# Reading a modelled antibody interface on bL21

The target is bacterial large ribosomal subunit protein bL21.

Target sequence: MYAVVETGGKQYRVAPGQKVRVDRLEGELGSEVTLDHVLVVVDDNHNLTAGNPTVAGAVVSARIVEQHRERKVLVFKYAKRKRRRVKTGSRHYYTTLHIGEIRN

Starting antibody, with H: for the heavy chain and L: for the light chain, each numbered sequentially: VH: EVKLHQSGAELVNPGASVKISCKAPGYNIEEQMIEWVKQRPGHGLEWIGEILSIIGFINYNEKFKDKATFTADTSSNTAYMQLSSLTSDDSAVYYCAKDLADYWGQGTTVTVSS VL: DIELTQSPSSMYASLGERVTITCKASQDINGYLNWFQQKPGKSPKTLIYHTNKLNDGVPSRFSGSGSGQDYSLIISSLEFEDMGIYYCLQTDEYPFTFGGGTKLELK

A model of the two together, with the target as the first chain:
């Protein structure tokens, strides 16, 4: 059984017991979170249920196990005129989740 | 019972591209997690990545990120993998699989000639 | 990347013999391990998923066990059609990775 969840505008494949790195979520280490934007659930019989846009009543429980801050990442962007390149430094924060149960 | 059907063998020149198709008769391809796998003697099996097109979910193995491109066409009910800038290292058998825990395609042999 | 080490890399066994093939992961993979059989010239076929779940149409002489980093595929009584190469696969962490294979040959 696994699900595809959306958080922070990105999609993640998750299954019970996995550790999954996502874009930053608020919360202290050890706190519980509920992921309620479940796009897809695939059961142990390989049956897929897709949401429109989410699967009604589906939630994924998780616990925050790490809060990470990576080194600065240079972001390369086209300037408004396309002949000018702009380099920006940004911090990339992420959260490691320990996935609990998928309720559907 | 669902069976994955892949396009036939390809003999291609270095530097060219190839597009391998994968069909899942009896199922809507966009509602399947389609996995792509490379098999080469001496290198075993390598996971290339996966696509679940109904939600636009695509995840590549970083090793293949600049080599492989996944698409799906709902009108033809077909998933595709395109391999670009082919070299002799790309000569292999390529499989599509449904969910890695279910069915595999018959494989597509790609041979890159000189 | 998670490395999977299969043992043995090849073996000979007699019909009716109990065969055990092992797969050791470089880290805890939480039971997210599948087993595949591949016969010469054929595509892989899934035998076992999620450590010990028997795939449809797979003979009951196949079983799986394990936890953490250590997993096994067991053939309780070897049949002639069981000759081939066996692979493990982990699906706990991207990228998904395969073991190097175990070639099973008739003695």

All structures and binding effects described here are computed predictions; none has been measured.

## R13 and the CDR-H2 surface

Q: Is complex formation with the target predicted to be favoured or disfavoured by H:E50→L, H:L52→M and L:Y49→N? In the parent, here the starting design, H:E50 forms a salt bridge with R13, H:L52 packs against V40 and L48, and L:Y49 hydrogen-bonds to the backbone of D44 and packs against H46.

A: Strongly disfavoured, by prediction. The model gives no reliable pose, so the new contacts are unknown. Leucine cannot pair with the charge on R13, which may explain part of the loss. The parent stays.

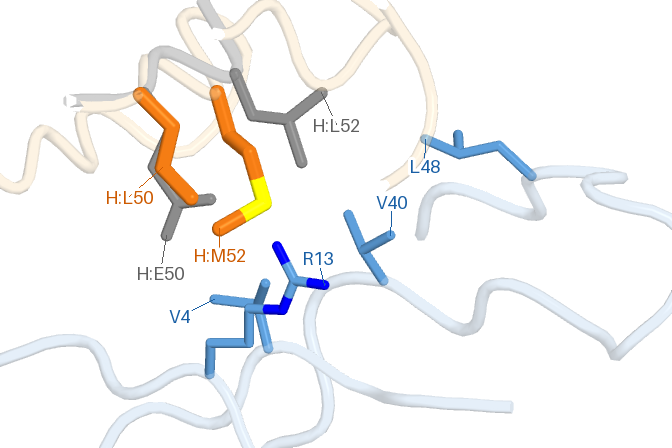
H:E50→L and H:L52→M laid onto the parent's pose, with old side chains gray, new ones orange and target residues V4, R13, V40 and L48 blue. Each close-up shows one of several predicted models, with close polar atoms joined by dashes; the text goes by what most predictions agree on, which may be fewer bonds.

Q: Summarise the predicted binding consequence of the H:I54→L, L:D92→I variant. H:I54 only grazes A50, while L:D92 makes a backbone hydrogen bond to Q18.

A: Enhanced binding, by prediction. L:I92 keeps the backbone bond and now packs against Q18 as well; H:L54 grazes L48 and A50. H:F57 also reaches R13, though L:Y32 and L:T91 lose contacts with Q18. The larger nonpolar side chain at L:92 may help, but the two mutations are not separated. Both carry forward into the new parent.

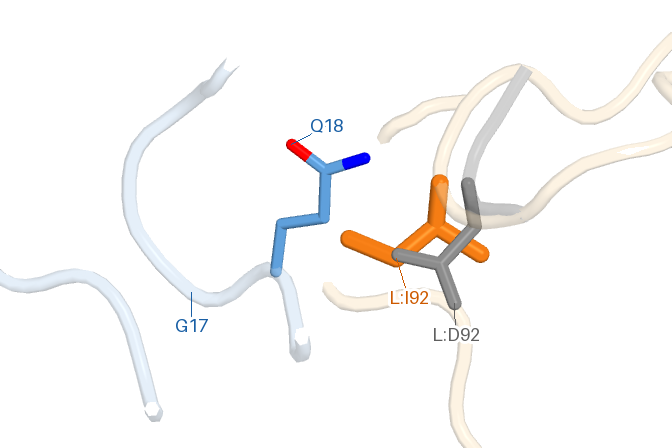
L:D92→I beside target residues G17 and Q18.

Q: After H:E50→L and L:Y32→T, is the binder predicted to bind the target more or less avidly? H:E50 pairs with R13; L:Y32 packs against A15 and P16 and hydrogen-bonds to the backbone of P16.

A: Much less avidly, the model suggests. Again there is no trustworthy pose. Leucine gives up a charge partner for R13, and threonine is smaller than tyrosine and not aromatic; either could contribute. The parent is unchanged.

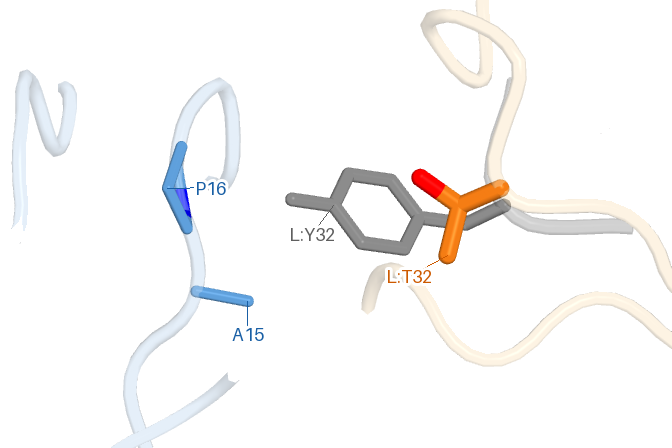
L:Y32→T laid onto the parent's pose, near target residues A15 and P16.

Q: Is complex formation predicted to be favoured or disfavoured by H:E35→R and H:I55→F? H:E35 forms a salt bridge with R13. H:I55 packs against V4, L39 and V40 and makes a backbone hydrogen bond to Q11.

A: Strongly disfavoured, by prediction, with no dependable pose to inspect. Arginine at H:35 would probably repel R13, where glutamate attracts it. What phenylalanine contributes cannot be told apart. The parent stays.

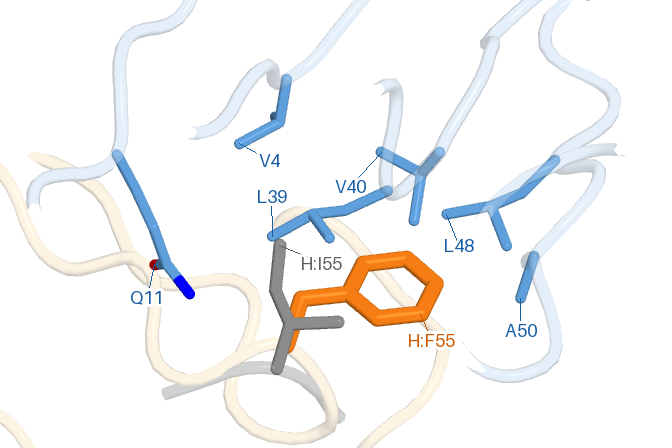
H:I55→F laid onto the parent's pose, near target residues V4, Q11, L39, V40, L48 and A50.

## CDR-H3 and CDR-L3 beside R13

Q: Summarise the predicted binding consequence of the H:A101→L, L:I92→T, L:Y94→K variant. H:A101 just brushes H46, L:I92 bonds through its backbone to Q18 and packs on it, and L:Y94 packs against R13.

A: Greatly reduced binding, by prediction. L:K94 lies close to R13, and two positive charges there probably repel. L:T92 merely brushes Q18 and K19, and H:L101 finds no steady contact. H:D99 moves from Y2 to H46. The parent is kept.

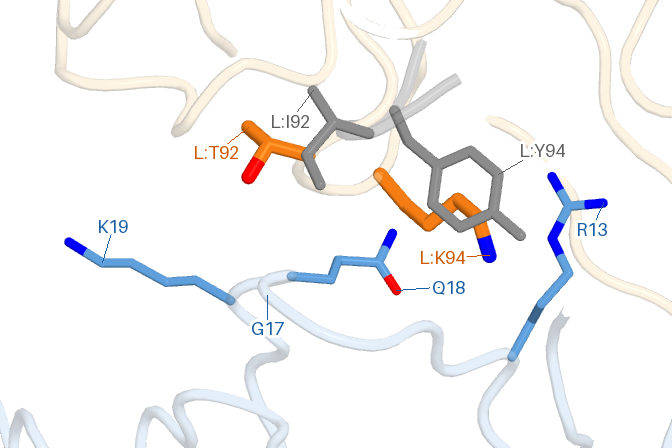
L:I92→T and L:Y94→K near target residues R13, G17, Q18 and K19.

Q: After H:F57→Y and H:L100→D, does the binder bind more or less avidly in the model? H:F57 packs against V4, Q11, Y12 and R13; H:L100 has no steady target contact.

A: More avidly, it is predicted. H:Y57 keeps all that packing and adds a backbone hydrogen bond to Q11, while H:D100 forms a salt bridge with R13. Opposite charges meeting at R13 are a plausible reason, though the mutations arrive together. H:D99 trades Y2 for H46. Both mutations join the parent.

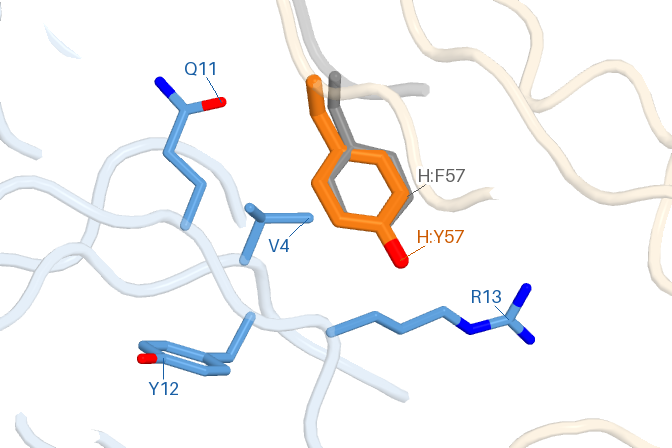
H:F57→Y near target residues V4, Q11, Y12 and R13.

## The nonpolar patch and its neighbours

Q: Is complex formation predicted to be favoured or disfavoured by H:E31→G and H:I55→D? H:E31 barely meets L48; H:I55 packs against V4, L39 and V40 and holds its backbone bond to Q11.

A: Strongly disfavoured, by prediction, and no pose is reliable. A charged aspartate probably suits the nonpolar V4, L39 and V40 badly. The parent stays.

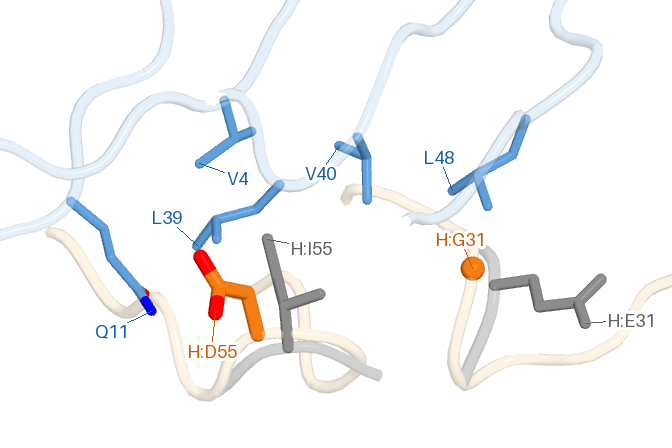
H:E31→G and H:I55→D laid onto the parent's pose, near target residues V4, Q11, L39, V40 and L48.

Q: Summarise the predicted binding consequence of the H:Y57→L, H:D100→L variant. H:Y57 packs against V4, Q11, Y12 and R13 with a backbone bond to Q11; H:D100 pairs with R13.

A: Greatly reduced binding, by prediction. H:L57 packs on Q11 alone, and H:L100 has no steady contact. The lost charge pairing and the lost aromatic packing could both matter. H:D99 regains a hydrogen bond to Y2, evidently without compensating. The parent is unchanged.

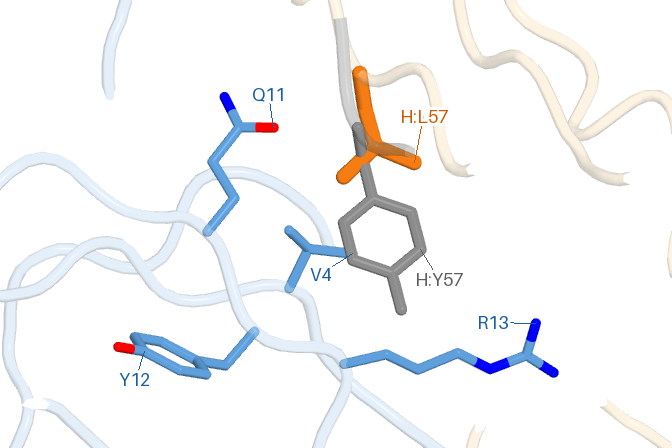
H:Y57→L near target residues V4, Q11, Y12 and R13.

Q: After H:L52→I, H:Y57→N and L:Y32→F, is binding predicted to be more or less avid? H:L52 packs against V40 and L48, H:Y57 covers V4, Q11, Y12 and R13, and L:Y32 hydrogen-bonds to the backbone of P16 while packing against G17 and Q18.

A: Much less avid, in the model, which offers no reliable pose. Asparagine is smaller than tyrosine and lacks its aromatic ring, a likely handicap at H:57; the other two mutations may also contribute. The parent stays.

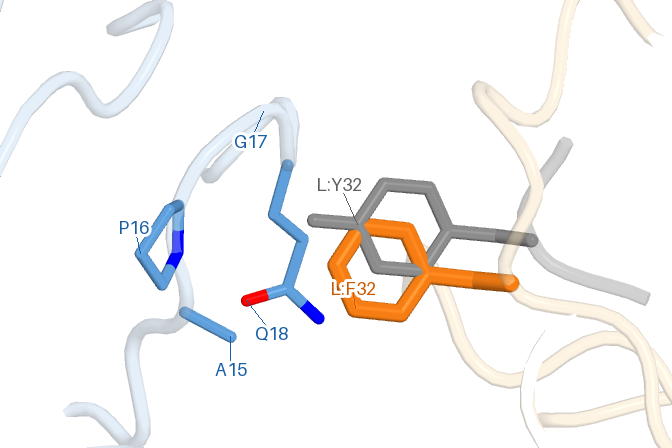
L:Y32→F laid onto the parent's pose, near target residues A15, P16, G17 and Q18.

Q: Is complex formation predicted to be favoured or disfavoured by H:I55→D, H:D100→E and L:Y94→F? H:I55 sits on V4, L39 and V40, H:D100 pairs with R13, and L:Y94 now only skims R13 and Q18.

A: Strongly disfavoured, by prediction, once more without a dependable pose. Since glutamate keeps the negative charge at H:100, the charged residue placed against the nonpolar patch at H:55 is the likelier problem, though not a proven one. The parent is kept.

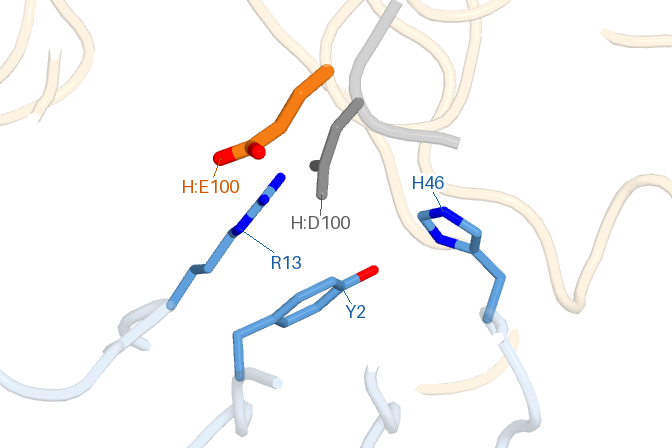
H:D100→E laid onto the parent's pose, near target residues Y2, R13 and H46.

## Around H46, L48 and R13

Q: Summarise the predicted binding consequence of the H:E31→R, H:D102→Q, L:Y94→F variant. H:E31 and L:Y94 touch the target only lightly, at L48 and at R13 and Q18 respectively; H:D102 has no steady contact.

A: Enhanced binding, by prediction. H:R31 hydrogen-bonds to the backbone of L48, H:Q102 hydrogen-bonds to H46, and L:F94 packs against R13. Three weakly engaged positions gain contacts, which probably outweighs the loss of H:Y57's packing on Y12 and L:T91's bond to Q18. All three mutations carry forward.

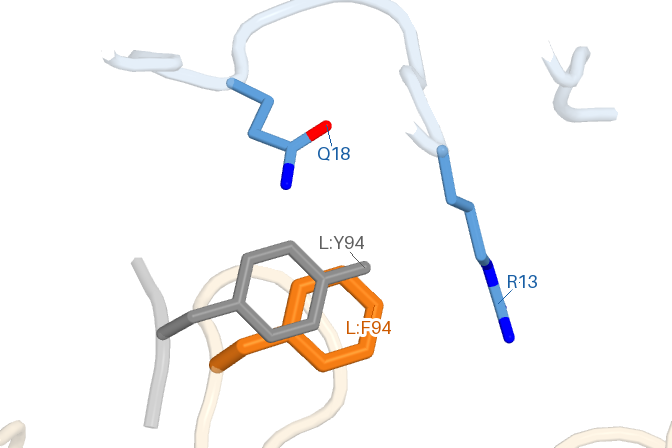
L:Y94→F near target residues R13 and Q18.

Q: After H:M33→V, H:I55→T and H:D100→W, does the binder bind more or less avidly in the model? H:M33 packs against Y2, H:I55 against V4, L39 and V40, and H:D100 pairs with R13.

A: Apparently neither; predicted binding is about the same. H:V33 packs on Y2 and R13, and H:W100 on Y2, R13 and A15. H:T55 keeps its backbone bond and adds a side-chain bond to Q11, but packs only on L39. H:Q102 loses H46 and L:F94 loses R13, so gains and losses may cancel. The parent stays.

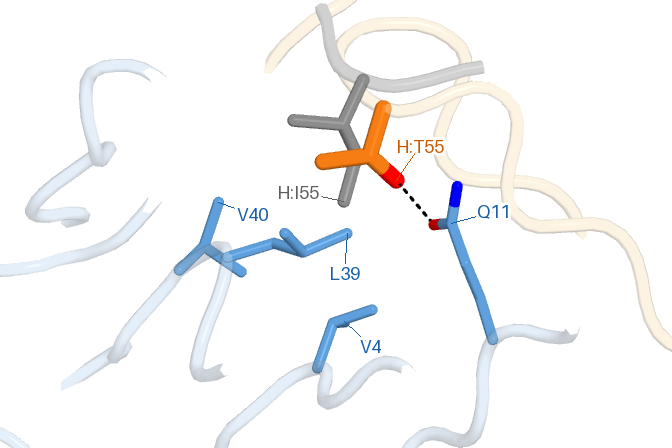
H:I55→T near target residues V4, Q11, L39 and V40.

Q: Is complex formation predicted to be favoured or disfavoured by H:I55→W and L:Y32→R? H:I55 packs on the V4, L39 and V40 patch; L:Y32 packs against A15 and hydrogen-bonds to the backbone of P16.

A: Disfavoured, by prediction. H:W55 keeps the backbone bond to Q11 but packs on L39, G51 and P53, leaving V4 and V40. L:R32 merely skims M1, A15 and P16. Tryptophan may be too bulky for the patch. The parent is unchanged.

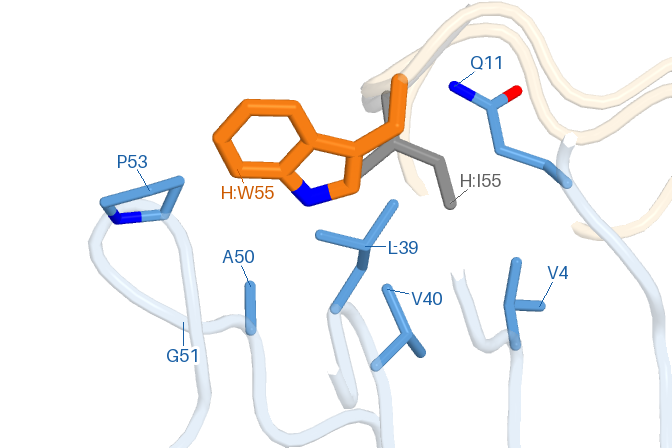
H:I55→W near target residues V4, Q11, L39, V40, A50, G51 and P53.

Q: Summarise the predicted binding consequence of the H:M33→L, L:F94→Y variant. H:M33 packs on Y2 and L:F94 on R13.

A: Essentially unaltered binding, by prediction. H:L33 packs on Y2 and R13, and L:Y94 hydrogen-bonds to R13. H:Q102 loses its bond to H46. Both mutations preserve the general character of the side chain, nonpolar at H:33 and aromatic at L:94, which may be why little changes. The parent stays.

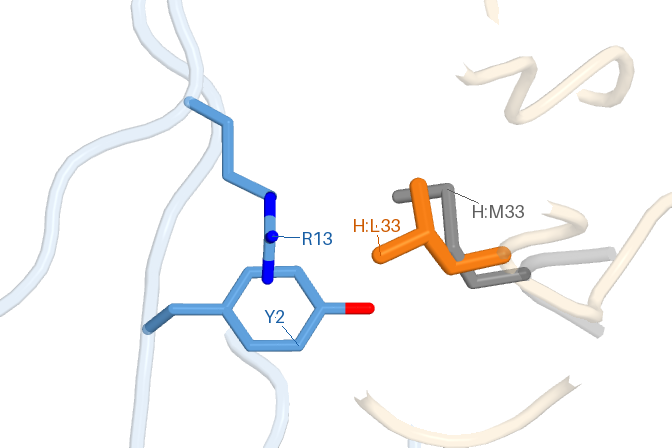
H:M33→L near target residues Y2 and R13.

Q: After H:L54→F, H:D100→F and L:F94→H, is binding predicted to be more or less avid? H:L54 grazes L48 and A50, H:D100 pairs with R13, and L:F94 packs against R13.

A: Much less avid, in the model. H:F54 packs on V40, L48 and A50, H:F100 on Y2 and R13, and L:H94 on R13. Yet R13 loses its salt bridges with both H:D100 and H:E50, a plausible cost that the added packing does not repay. The parent is kept.

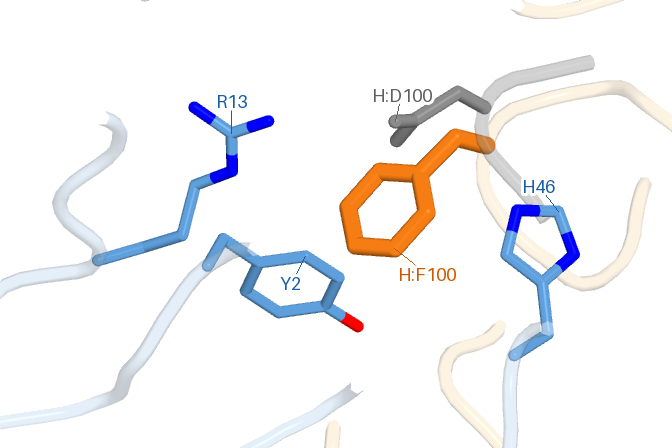
H:D100→F near target residues Y2, R13 and H46.

## R13, Q11 and the A15–P16 loop

Q: Is complex formation predicted to be favoured or disfavoured by H:D100→N and L:F96→W? H:D100 forms a salt bridge with R13; L:F96 barely reaches that same residue.

A: Favoured, by prediction. H:N100 hydrogen-bonds to R13, L:W96 still barely reaches it, and H:E35 now forms a salt bridge with it. That pairing may offset the charge lost at H:100, but the contacts do not settle which mutation helps. Both join the parent.

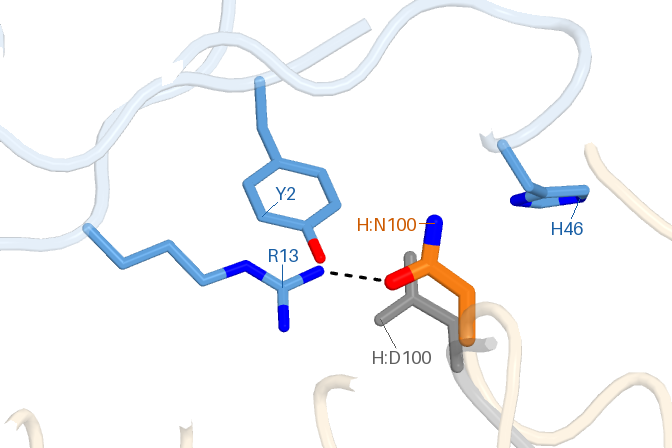
H:D100→N near target residues Y2, R13 and H46.

Q: Summarise the predicted binding consequence of the H:G56→T, H:Y57→T variant. H:G56 hardly meets Q11; H:Y57 packs against V4, Q11 and R13 and makes a backbone bond to Q11.

A: Greatly reduced binding, by prediction. H:T57 hydrogen-bonds to Q11 but loses the packing, H:T56 still hardly meets Q11, and H:E35 loses its salt bridge with R13. Threonine is probably too small to replace tyrosine here. The parent stays.

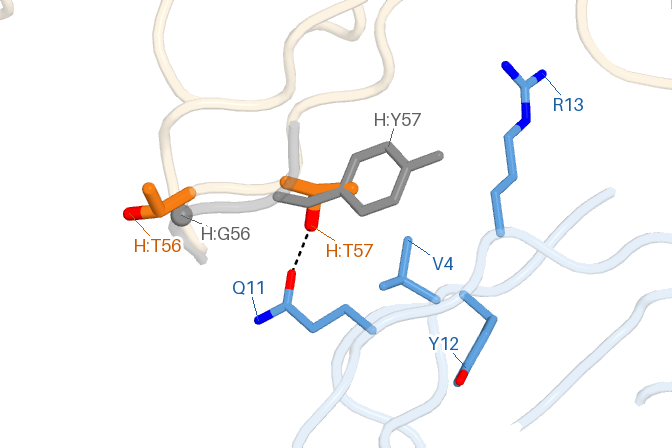
H:G56→T and H:Y57→T near target residues V4, Q11, Y12 and R13.

Q: After H:Y57→S and L:Y32→L, does the binder bind more or less avidly in the model? H:Y57 covers V4, Q11 and R13; L:Y32 packs on A15 and hydrogen-bonds to the backbone of P16.

A: Much less avidly, it is predicted. H:S57 only skims V4 and Q11, and L:L32 packs on Q18 instead. Serine is too small to fill tyrosine's place, and leucine's side chain cannot hydrogen-bond, so either change may hurt. The parent remains.

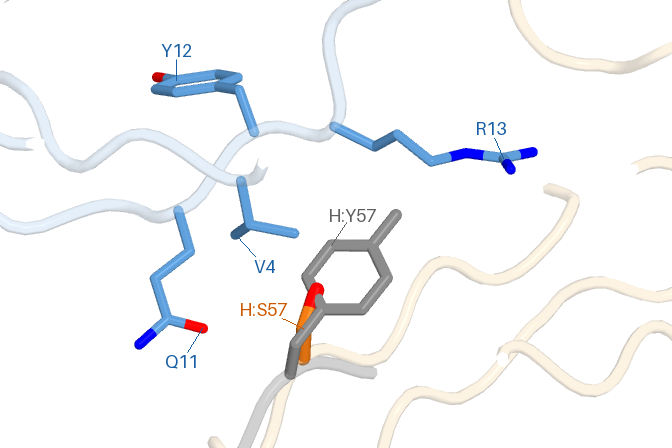
H:Y57→S near target residues V4, Q11, Y12 and R13.

## The best design and what bL21 wants

The best design is therefore the parent that gained H:D100→N and L:F96→W. It is predicted to bind far better than the starting antibody.

Final antibody, H: then L: VH: EVKLHQSGAELVNPGASVKISCKAPGYNIERQMIEWVKQRPGHGLEWIGEILSLIGYINYNEKFKDKATFTADTSSNTAYMQLSSLTSDDSAVYYCAKDNAQYWGQGTTVTVSS VL: DIELTQSPSSMYASLGERVTITCKASQDINGYLNWFQQKPGKSPKTLIYHTNKLNDGVPSRFSGSGSGQDYSLIISSLEFEDMGIYYCLQTIEFPWTFGGGTKLELK

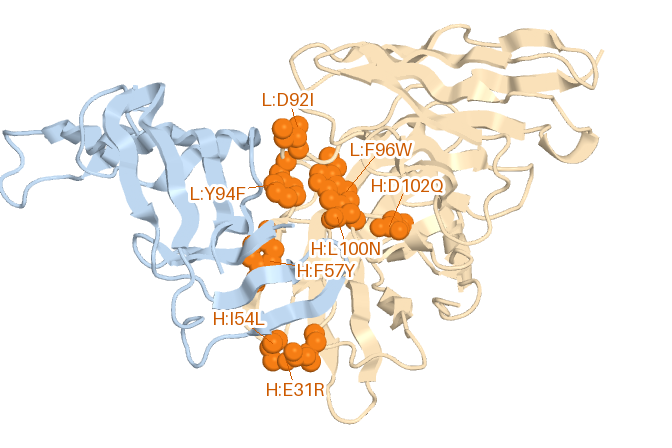
The whole final complex, with the target pale blue, the binder pale orange and the side chains that differ from the start shown as orange spheres.

The predictions favour acidic side chains facing R13, at H:E35 and H:E50, with aspartate or asparagine at H:100. Tryptophan at H:100 is tolerated in one combination, so a charge there is not essential. Lysine at L:94 and arginine at H:35 both appear in strongly weakened designs and are best avoided; L:94 seems to prefer an aromatic ring, phenylalanine or tyrosine.

H:57 calls for a large aromatic residue over V4, Q11 and R13: leucine, asparagine, threonine and serine all accompany large losses. H:55 suits isoleucine against V4, L39 and V40. Threonine is tolerated in one combination, while aspartate, phenylalanine and tryptophan appear only in weakened designs. Leucine at H:52 and a medium-sized nonpolar residue at H:33 also fit.

On the light chain, tyrosine at L:32 serves A15 and P16, and every replacement tried coincides with weaker predicted binding. Isoleucine at L:92 suits Q18. At the edges, H:R31 and H:Q102 offer useful polar contacts to L48 and H46.

Most of these lessons come from mutations made together, so the share owed to any single position remains uncertain.